# Fitting a nanobody to a bacterial YbjN domain

The site on this bacterial YbjN domain-containing protein poses a problem of mixed chemistry. Its strands expose valines and leucines right beside glutamates and arginines, so a binder has to cover greasy surface while leaving nearby charges either paired or open to water.

Target sequence: MVTREDIQSFIDRLDGMVQEVEEVQPGLWLIQTSESAEVVVHFNPSVVVLRVRVMEPPADESRRRELYRELLELNASDLVHGSYGLEGDHVVLTDALELESLDFSEFQASFDSILLALASHMGALAPYRER

Starting nanobody: QVQLQESGGGLEQPGGSLRLSCATSGVTISDLIIGWYRQAPGKQRELVATFWGDIIIYYADFVEGRFTISRDNAKNTVYLQMNGLRPEDTAVYYCHALKYRDGSNRFDQYWGQGTQVTVSS

Here is the predicted structure of the unmutated complex.
Amino acid sequence: MVTREDIQSFIDRLDGMVQEVEEVQPGLWLIQTSESAEVVVHFNPSVVVLRVRVMEPPADESRRRELYRELLELNASDLVHGSYGLEGDHVVLTDALELESLDFSEFQASFDSILLALASHMGALAPYRER
Amino acid sequence: QVQLQESGGGLEQPGGSLRLSCATSGVTISDLIIGWYRQAPGKQRELVATFWGDIIIYYADFVEGRFTISRDNAKNTVYLQMNGLRPEDTAVYYCHALKYRDGSNRFDQYWGQGTQVTVSS
């Protein structure tokens, strides 16, 4: 079973885009990347969750509905790892990895996939960032 | 502003029970990573249990199934049910919350004043 210390080790082994890591509380890390994305990693009893707050939905209800359709379509067609969802009043992109079988290559693939998704979906989501 | 107020501490015998409450104001608890820390005399604060959103719950190993964290969204309140109390559970228990800073993936931290739990030896 992968432990909190193992996740710390995986985070330490991430290359490239990582500029700074802060463990905000035991099992909760904030990772700052070179492209301004900030990835939260949260260790839990059976899973580790990678999460990014992507945007606030627009205030207009019609535009929110269009956004939510777009997000569902991206989930279905473009995301291999993780999914868009709502957390409170924010659109989040998350991937939950089961600890029992997790190794570094799977953790890295999730991390890299999240960063790629944020970059590649920027254009599709841009119309909805205006209030 | 986010405010956290604990209550429910007190003196108990070993094997006894207490229920701690943390009332929150200035925020909806579903917007928080919220839970409990404790600090025994001469020791550093240590995480006891925490919620993230509606579902995800963490317990420290020393809890050993004796404590249960729960919440009441209508009352904006988080609880820690403490059963099977032991002398080593004697500490000040703090409500603690992390809230995303506006426009950021970074967190602001909030602490309550603490409530004393004493378990007689």
């Amino acid at each position: 079973m992968v432990t909190r210390e193992d996740i710390q080790s995986f985070i330490d082994r991430l290359d490239g885009m990582v500029q700074e890591v802060e463990e905000v509380q035991p099992g909760l890390w904030l990772i700052q990347t070179s492209e301004s994305a900030e990835v939260v990693v949260h260790f839990n009893p059976s899973v580790v969750v990678l999460r990014v707050r992507v945007m606030e939905p627009p205030a207009d209800e019609s535009r929110r509905r269009e956004l939510y359709r777009e997000l569902l379509e991206l989930n279905a067609s473009d995301l291999v790892h993780g999914s868009y969802g709502l957390e409170g009043d924010h659109v989040v992109l998350t991937d939950a990895l089961e600890l029992e079988s997790l190794d570094f290559s799977e953790f890295q693939a999730s991390f890299d996939s999240i960063l790629l998704a944020l970059a590649s979906h920027m254009g599709a989501l841009a119309p909805y960032r205006e209030r | 502003q986010v405010q956290l107020q604990e209550s429910g501490g007190g003196l108990e015998q070993p094997g006894g029970s207490l229920r701690l409450s943390c009332a929150t104001s200035g925020v909806t608890i579903s917007d928080l990573i919220i839970g409990w820390y404790r600090q025994a005399p001469g020791k550093q604060r240590e995480l006891v249990a925490t919620f993230w959103g509606d579902i995800i719950i963490y317990y420290a190993d020393f809890v050993e199934g004796r404590f249960t964290i729960s919440r009441d969204n209508a009352k904006n309140t988080v609880y820690l049910q403490m059963n099977g109390l032991r002398p080593e559970d004697t500490a000040v228990y703090y409500c603690h919350a992390l809230k995303y800073r506006d426009g950021s993936n970074r967190f602001d931290q909030y602490w309550g004043q603490g409530t004393q739990v004493t378990v007689s030896s």

Numbering runs sequentially along each chain, without an antibody scheme. Nothing here is measured: the structures are computed, and each effect on binding reflects how a structure prediction model judges the interface.

The starting nanobody meets the target through its CDR2 and CDR3 loops. Each candidate is made from, and compared with, the working design, meaning the best one so far.

1. I57D+L98I is less likely to bind than the starting design, by the model. In CDR3, L98 rests against target V24 and Q25, while I57 in CDR2 only grazes target P45. Isoleucine branches closer to the backbone than leucine and may fit differently, and aspartate adds a charge. The candidate has no reliable placement on the target, and either change could be responsible.

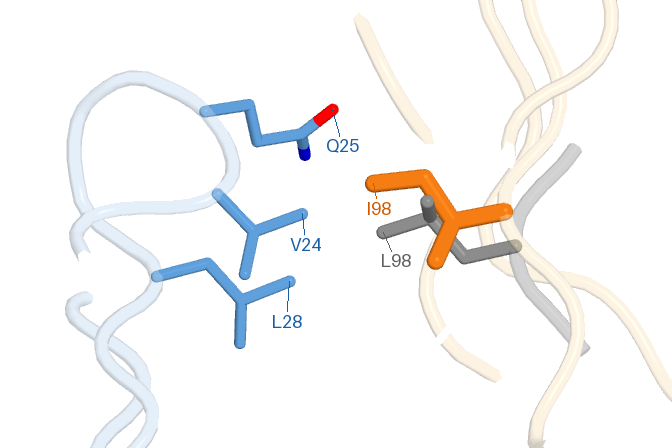
L98I beside target V24, Q25 and L28, with the old side chain gray, the new one orange and target residues blue. In every panel, a dashed line is a polar contact in that particular model; the discussion ignores those that don't recur across predictions.

2. With L98V+R106G, predicted binding becomes far less likely. R106 in CDR3 forms salt bridges with target E22 and E38 and lies against L30, so one side chain serves both acidic and greasy neighbors. Glycine can do neither job and may loosen the loop, though the shorter valine at 98 could share the blame.

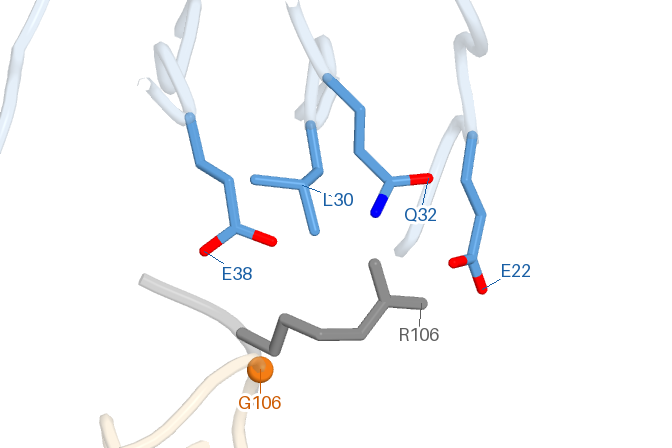
R106G overlaid on the earlier pose, near target E22, L30 and E38.

3. The model finds T50A+N105S much less likely to bind. T50 in CDR2 hardly reaches target Q25, whereas N105 in CDR3 nestles against target E38 and R53, hydrogen bonding to the first through its own backbone and to the backbone of the second. Serine may be too short to preserve that arrangement, but the two changes are not tested separately.

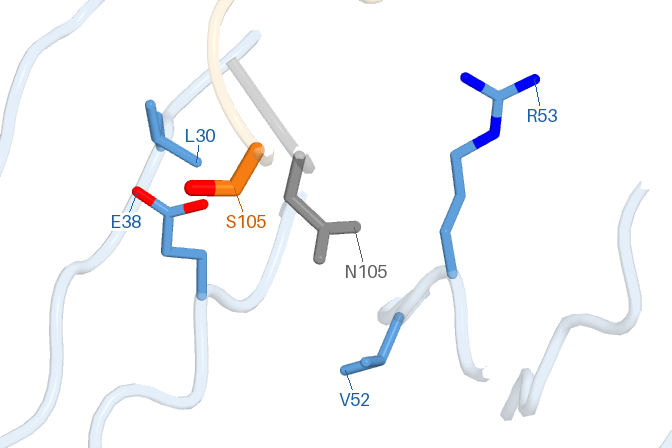
N105S overlaid on the earlier pose, near target E38, V52 and R53.

4. W52Q+Y100D makes binding far less likely in the model. W52 in CDR2 covers target L28, V40, H42 and R51 and hydrogen bonds to E87, while Y100 in CDR3 leans on target R53. Aspartate might seem a natural partner for that arginine, but giving up two broad aromatic surfaces probably costs more than any new attraction repays.

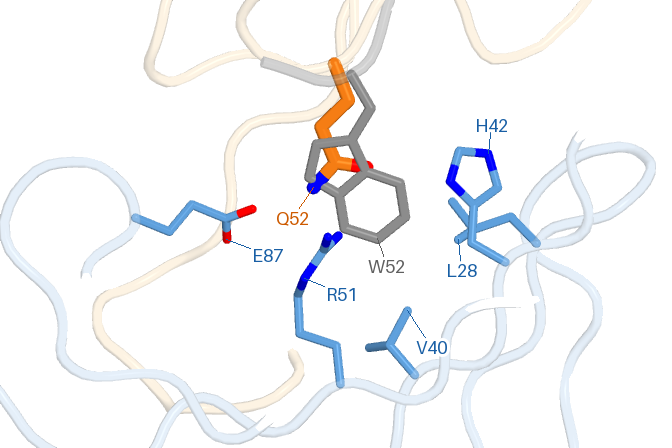
W52Q overlaid on the earlier pose, among target L28, V40, H42, R51 and E87.

5. For W52H+L98Q, the computed chance of binding falls sharply. Histidine keeps a ring at 52 but offers less surface than tryptophan to the patch around target L28 and V40. Glutamine puts a polar amide where leucine meets target V24. Both plausibly weaken nonpolar contact, although there is no dependable structure to check.

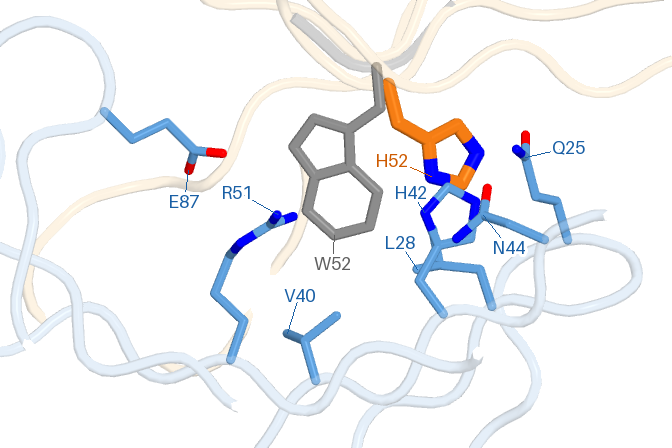
W52H overlaid on the earlier pose, with target L28, V40, H42 and R51 nearby.

6. L98W+N105H is far less likely to bind, according to the model. Both changes bring in rings, which might crowd target V24 and Q25 in one place and disturb the hydrogen bonds to target E38 and R53 in the other. The starting nanobody remains the working design.

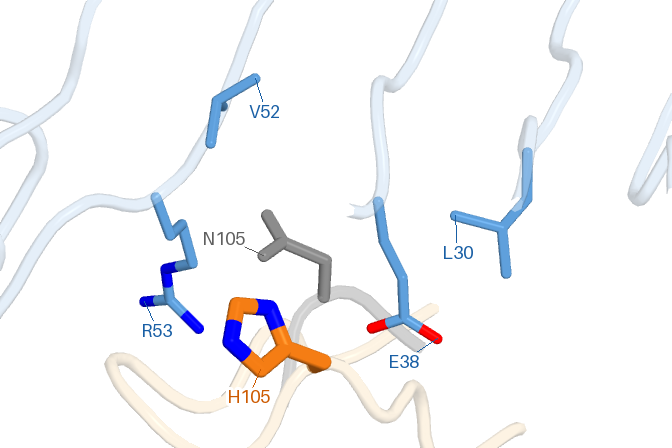
N105H overlaid on the earlier pose, beside target L30, E38, V52 and R53.

7. I56F+Q109K is more likely to bind, by the model, and becomes the working design. In CDR2, I56 reaches only target N44, while phenylalanine also covers V47 and V49. In CDR3, Q109 merely brushes target V24, while lysine hydrogen bonds to that residue's backbone and forms a salt bridge with target E22. Either gain could explain the result, which comes despite binder W52 losing its hydrogen bond to target E87.

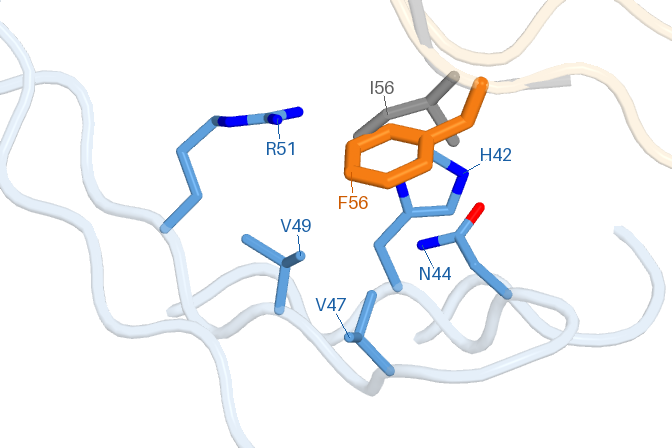
I56F beside target H42, N44, V47 and V49.

8. Y100V leaves the nanobody much less likely to bind in the prediction. Tyrosine lies against target R53, and an aromatic ring is a good match for arginine's flat, charged end. Valine is short and has no ring. As a lone change, it shows that this position matters to the model, probably through that contact.

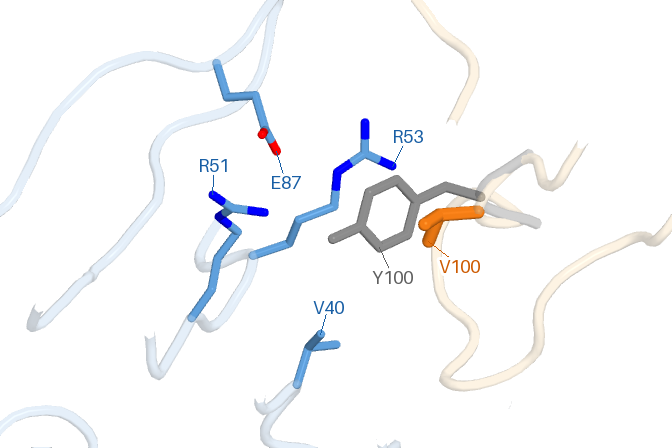
Y100V overlaid on the earlier pose, near target R51 and R53.

9. F56T+K109W sharply lowers the modelled likelihood of binding. Threonine seems too small to span target N44, V47 and V49 as phenylalanine does, and tryptophan cannot replace lysine's salt bridge to target E22. The model cannot place this candidate with confidence, and the cost of each change is unknown.

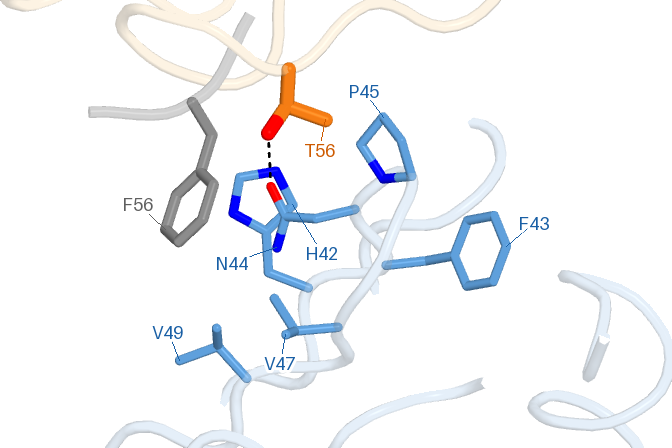
F56T near target N44, V47 and V49.

10. The model rates F107L as far less likely to bind. In the working design, this CDR3 phenylalanine sits on target V24 and L28. Leucine is also hydrophobic, so greasiness alone appears insufficient. The patch probably needs the reach and flat face of the ring.

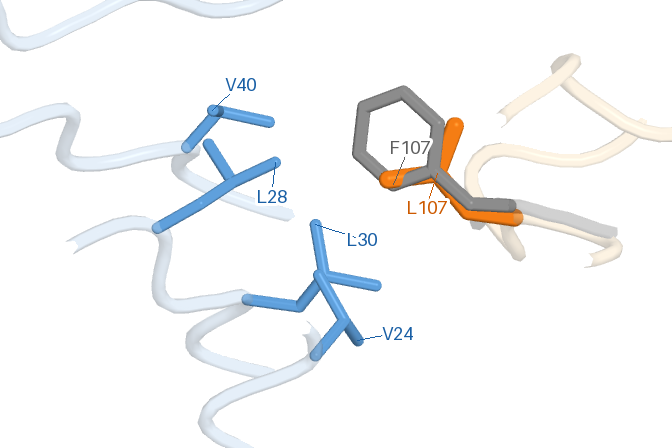
F107L among target V24, L28, L30 and V40.

11. G53L+D54E makes predicted binding more likely, and both changes carry forward. Neither original CDR2 residue holds a steady contact. Afterward, L53 just skims target R51 and E87, E54 still has no consistent partner, and binder W52 loses its contact with target L28. These contacts do not explain the improvement.

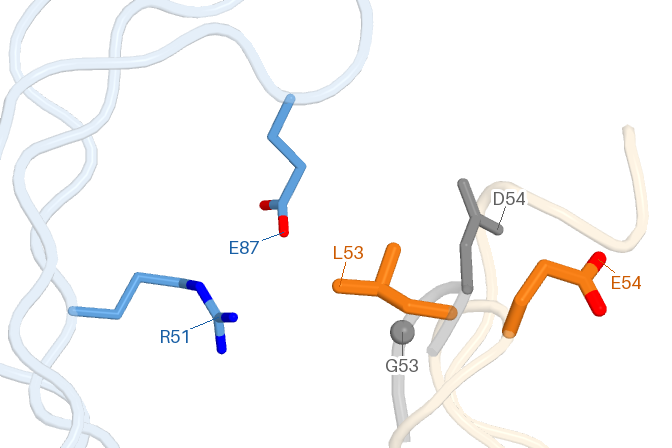
G53L+D54E beside target R51 and E87.

12. With S104N+F107W, the nanobody is much less likely to bind, by the model. S104 in CDR3 makes only glancing contact with target E38 and R53, while F107 here covers target V24, L28 and V40. Taken with the leucine result, this suggests a patch sized for phenylalanine, though S104N may contribute to the loss.

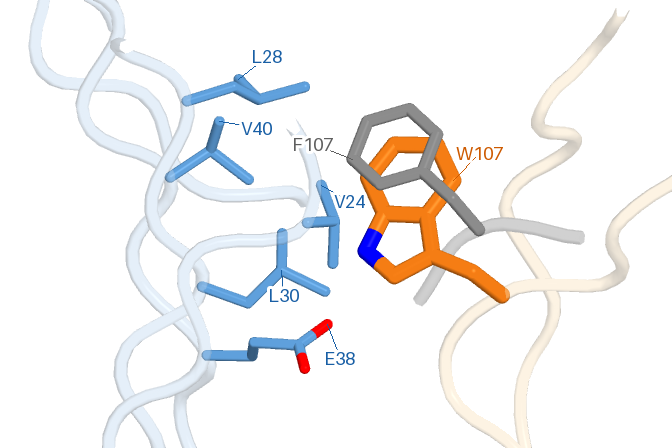
F107W near target V24, L28, L30 and V40.

13. W52R is more likely to bind in the model and joins the working design. Tryptophan at this stage rests on target H42 and R51. Arginine instead lies against target G27 and hydrogen bonds to Q25 and the backbones of P26 and F43. Binder L53 now settles onto target H42 and R51, and binder framework residue L47 gains contact with target Q25. Arginine's length and hydrogen bond donors seem to suit the exposed backbone, while leucine takes over the vacated surface.

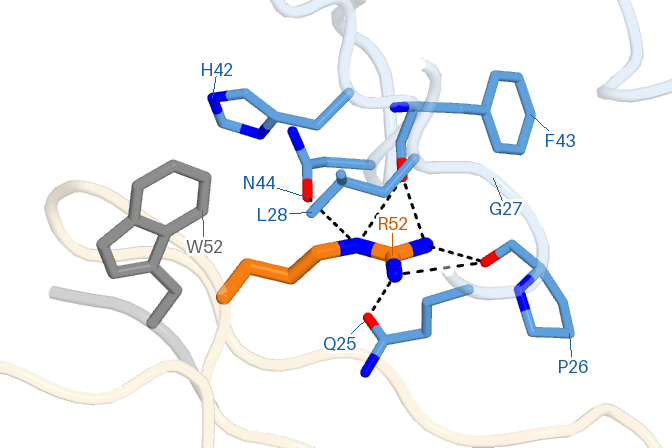
W52R among target Q25, P26, G27, H42 and F43.

14. F56I, a return to the starting residue, makes binding far less likely by the model's estimate. Phenylalanine spans target H42, N44, V47 and V49, but isoleucine keeps only N44. A hydrogen bond that binder E54 now makes to target H42 also disappears. Because K109 stays in place, this candidate isolates the value of F56 in the working design.

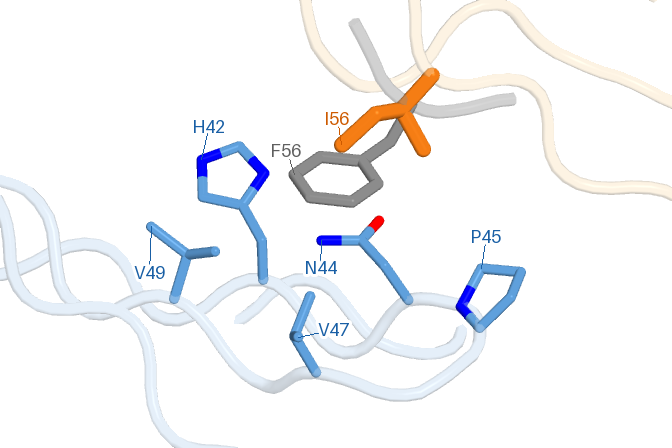
F56I beside target H42, N44, V47 and V49.

15. R52I+Y100W is predicted to be much less likely to bind. Isoleucine's side chain cannot make arginine's hydrogen bonds to target Q25, P26 and F43. Y100 by now hydrogen bonds to target R51 as well as leaning on R53, and tryptophan is bulkier and lacks its hydroxyl. Either change could account for the drop.

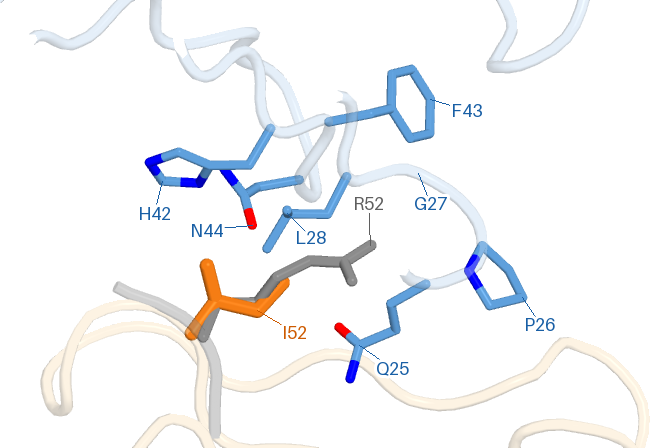
R52I overlaid on the earlier pose, near target Q25, P26, G27 and F43.

16. For R52E, the model calls binding far less likely. Glutamate hydrogen bonds to target Q25 and H42 but gives up the backbone bonds to P26 and F43, plausibly because it cannot donate to carbonyl oxygens. Binder L47 loses target Q25, and binder L53 loses target H42 and R51. Binder K109 regains a bond to the backbone of target V24, lost with W52R, but that does not make up the difference.

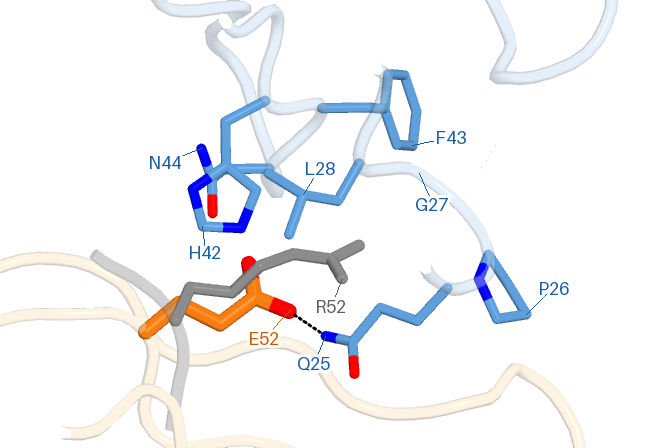
R52E among target Q25, P26, H42 and F43.

The best design overall is candidate 13, which carries W52R+G53L+D54E+I56F+Q109K. By the model, it is far more likely to bind than the starting nanobody, and its interface is predicted with confidence.

Final sequence: QVQLQESGGGLEQPGGSLRLSCATSGVTISDLIIGWYRQAPGKQRELVATFRLEIFIYYADFVEGRFTISRDNAKNTVYLQMNGLRPEDTAVYYCHALKYRDGSNRFDKYWGQGTQVTVSS

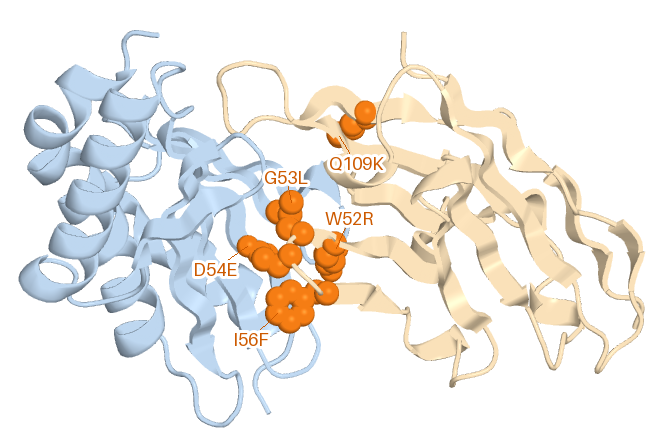
The whole final complex, with the target pale blue, the binder pale orange and side chains that differ from the start as orange spheres.

In CDR2, the predictions favor phenylalanine at 56 to cover target H42, N44, V47 and V49, and arginine at 52 to reach the backbone of target P26 and F43. Beside them, binder L53 and E54 both engage target H42 and R51, leucine by packing and glutamate through a hydrogen bond and a salt bridge. Their separate contributions are untested, and E54 sits close to the like charge of target E87.

In CDR3, they favor tyrosine at 100 against target R51 and R53, and phenylalanine at 107 on target V24, L28 and V40. Positive side chains at 106 and 109 pair with target E38 and E22, respectively. Binder L98 covers target V24 and Q25, and N105 hydrogen bonds to the target's backbone. Support for these last four positions comes only from paired changes.

The changes to avoid, by these predictions, are smaller aliphatic side chains in place of the rings at 56, 100 and 107, and glutamate at 52. Larger rings at 100 or 107 also appear only in candidates that fare far worse. The favored binder combines well-sized aromatic side chains with polar ones that meet the target's charges and exposed backbone.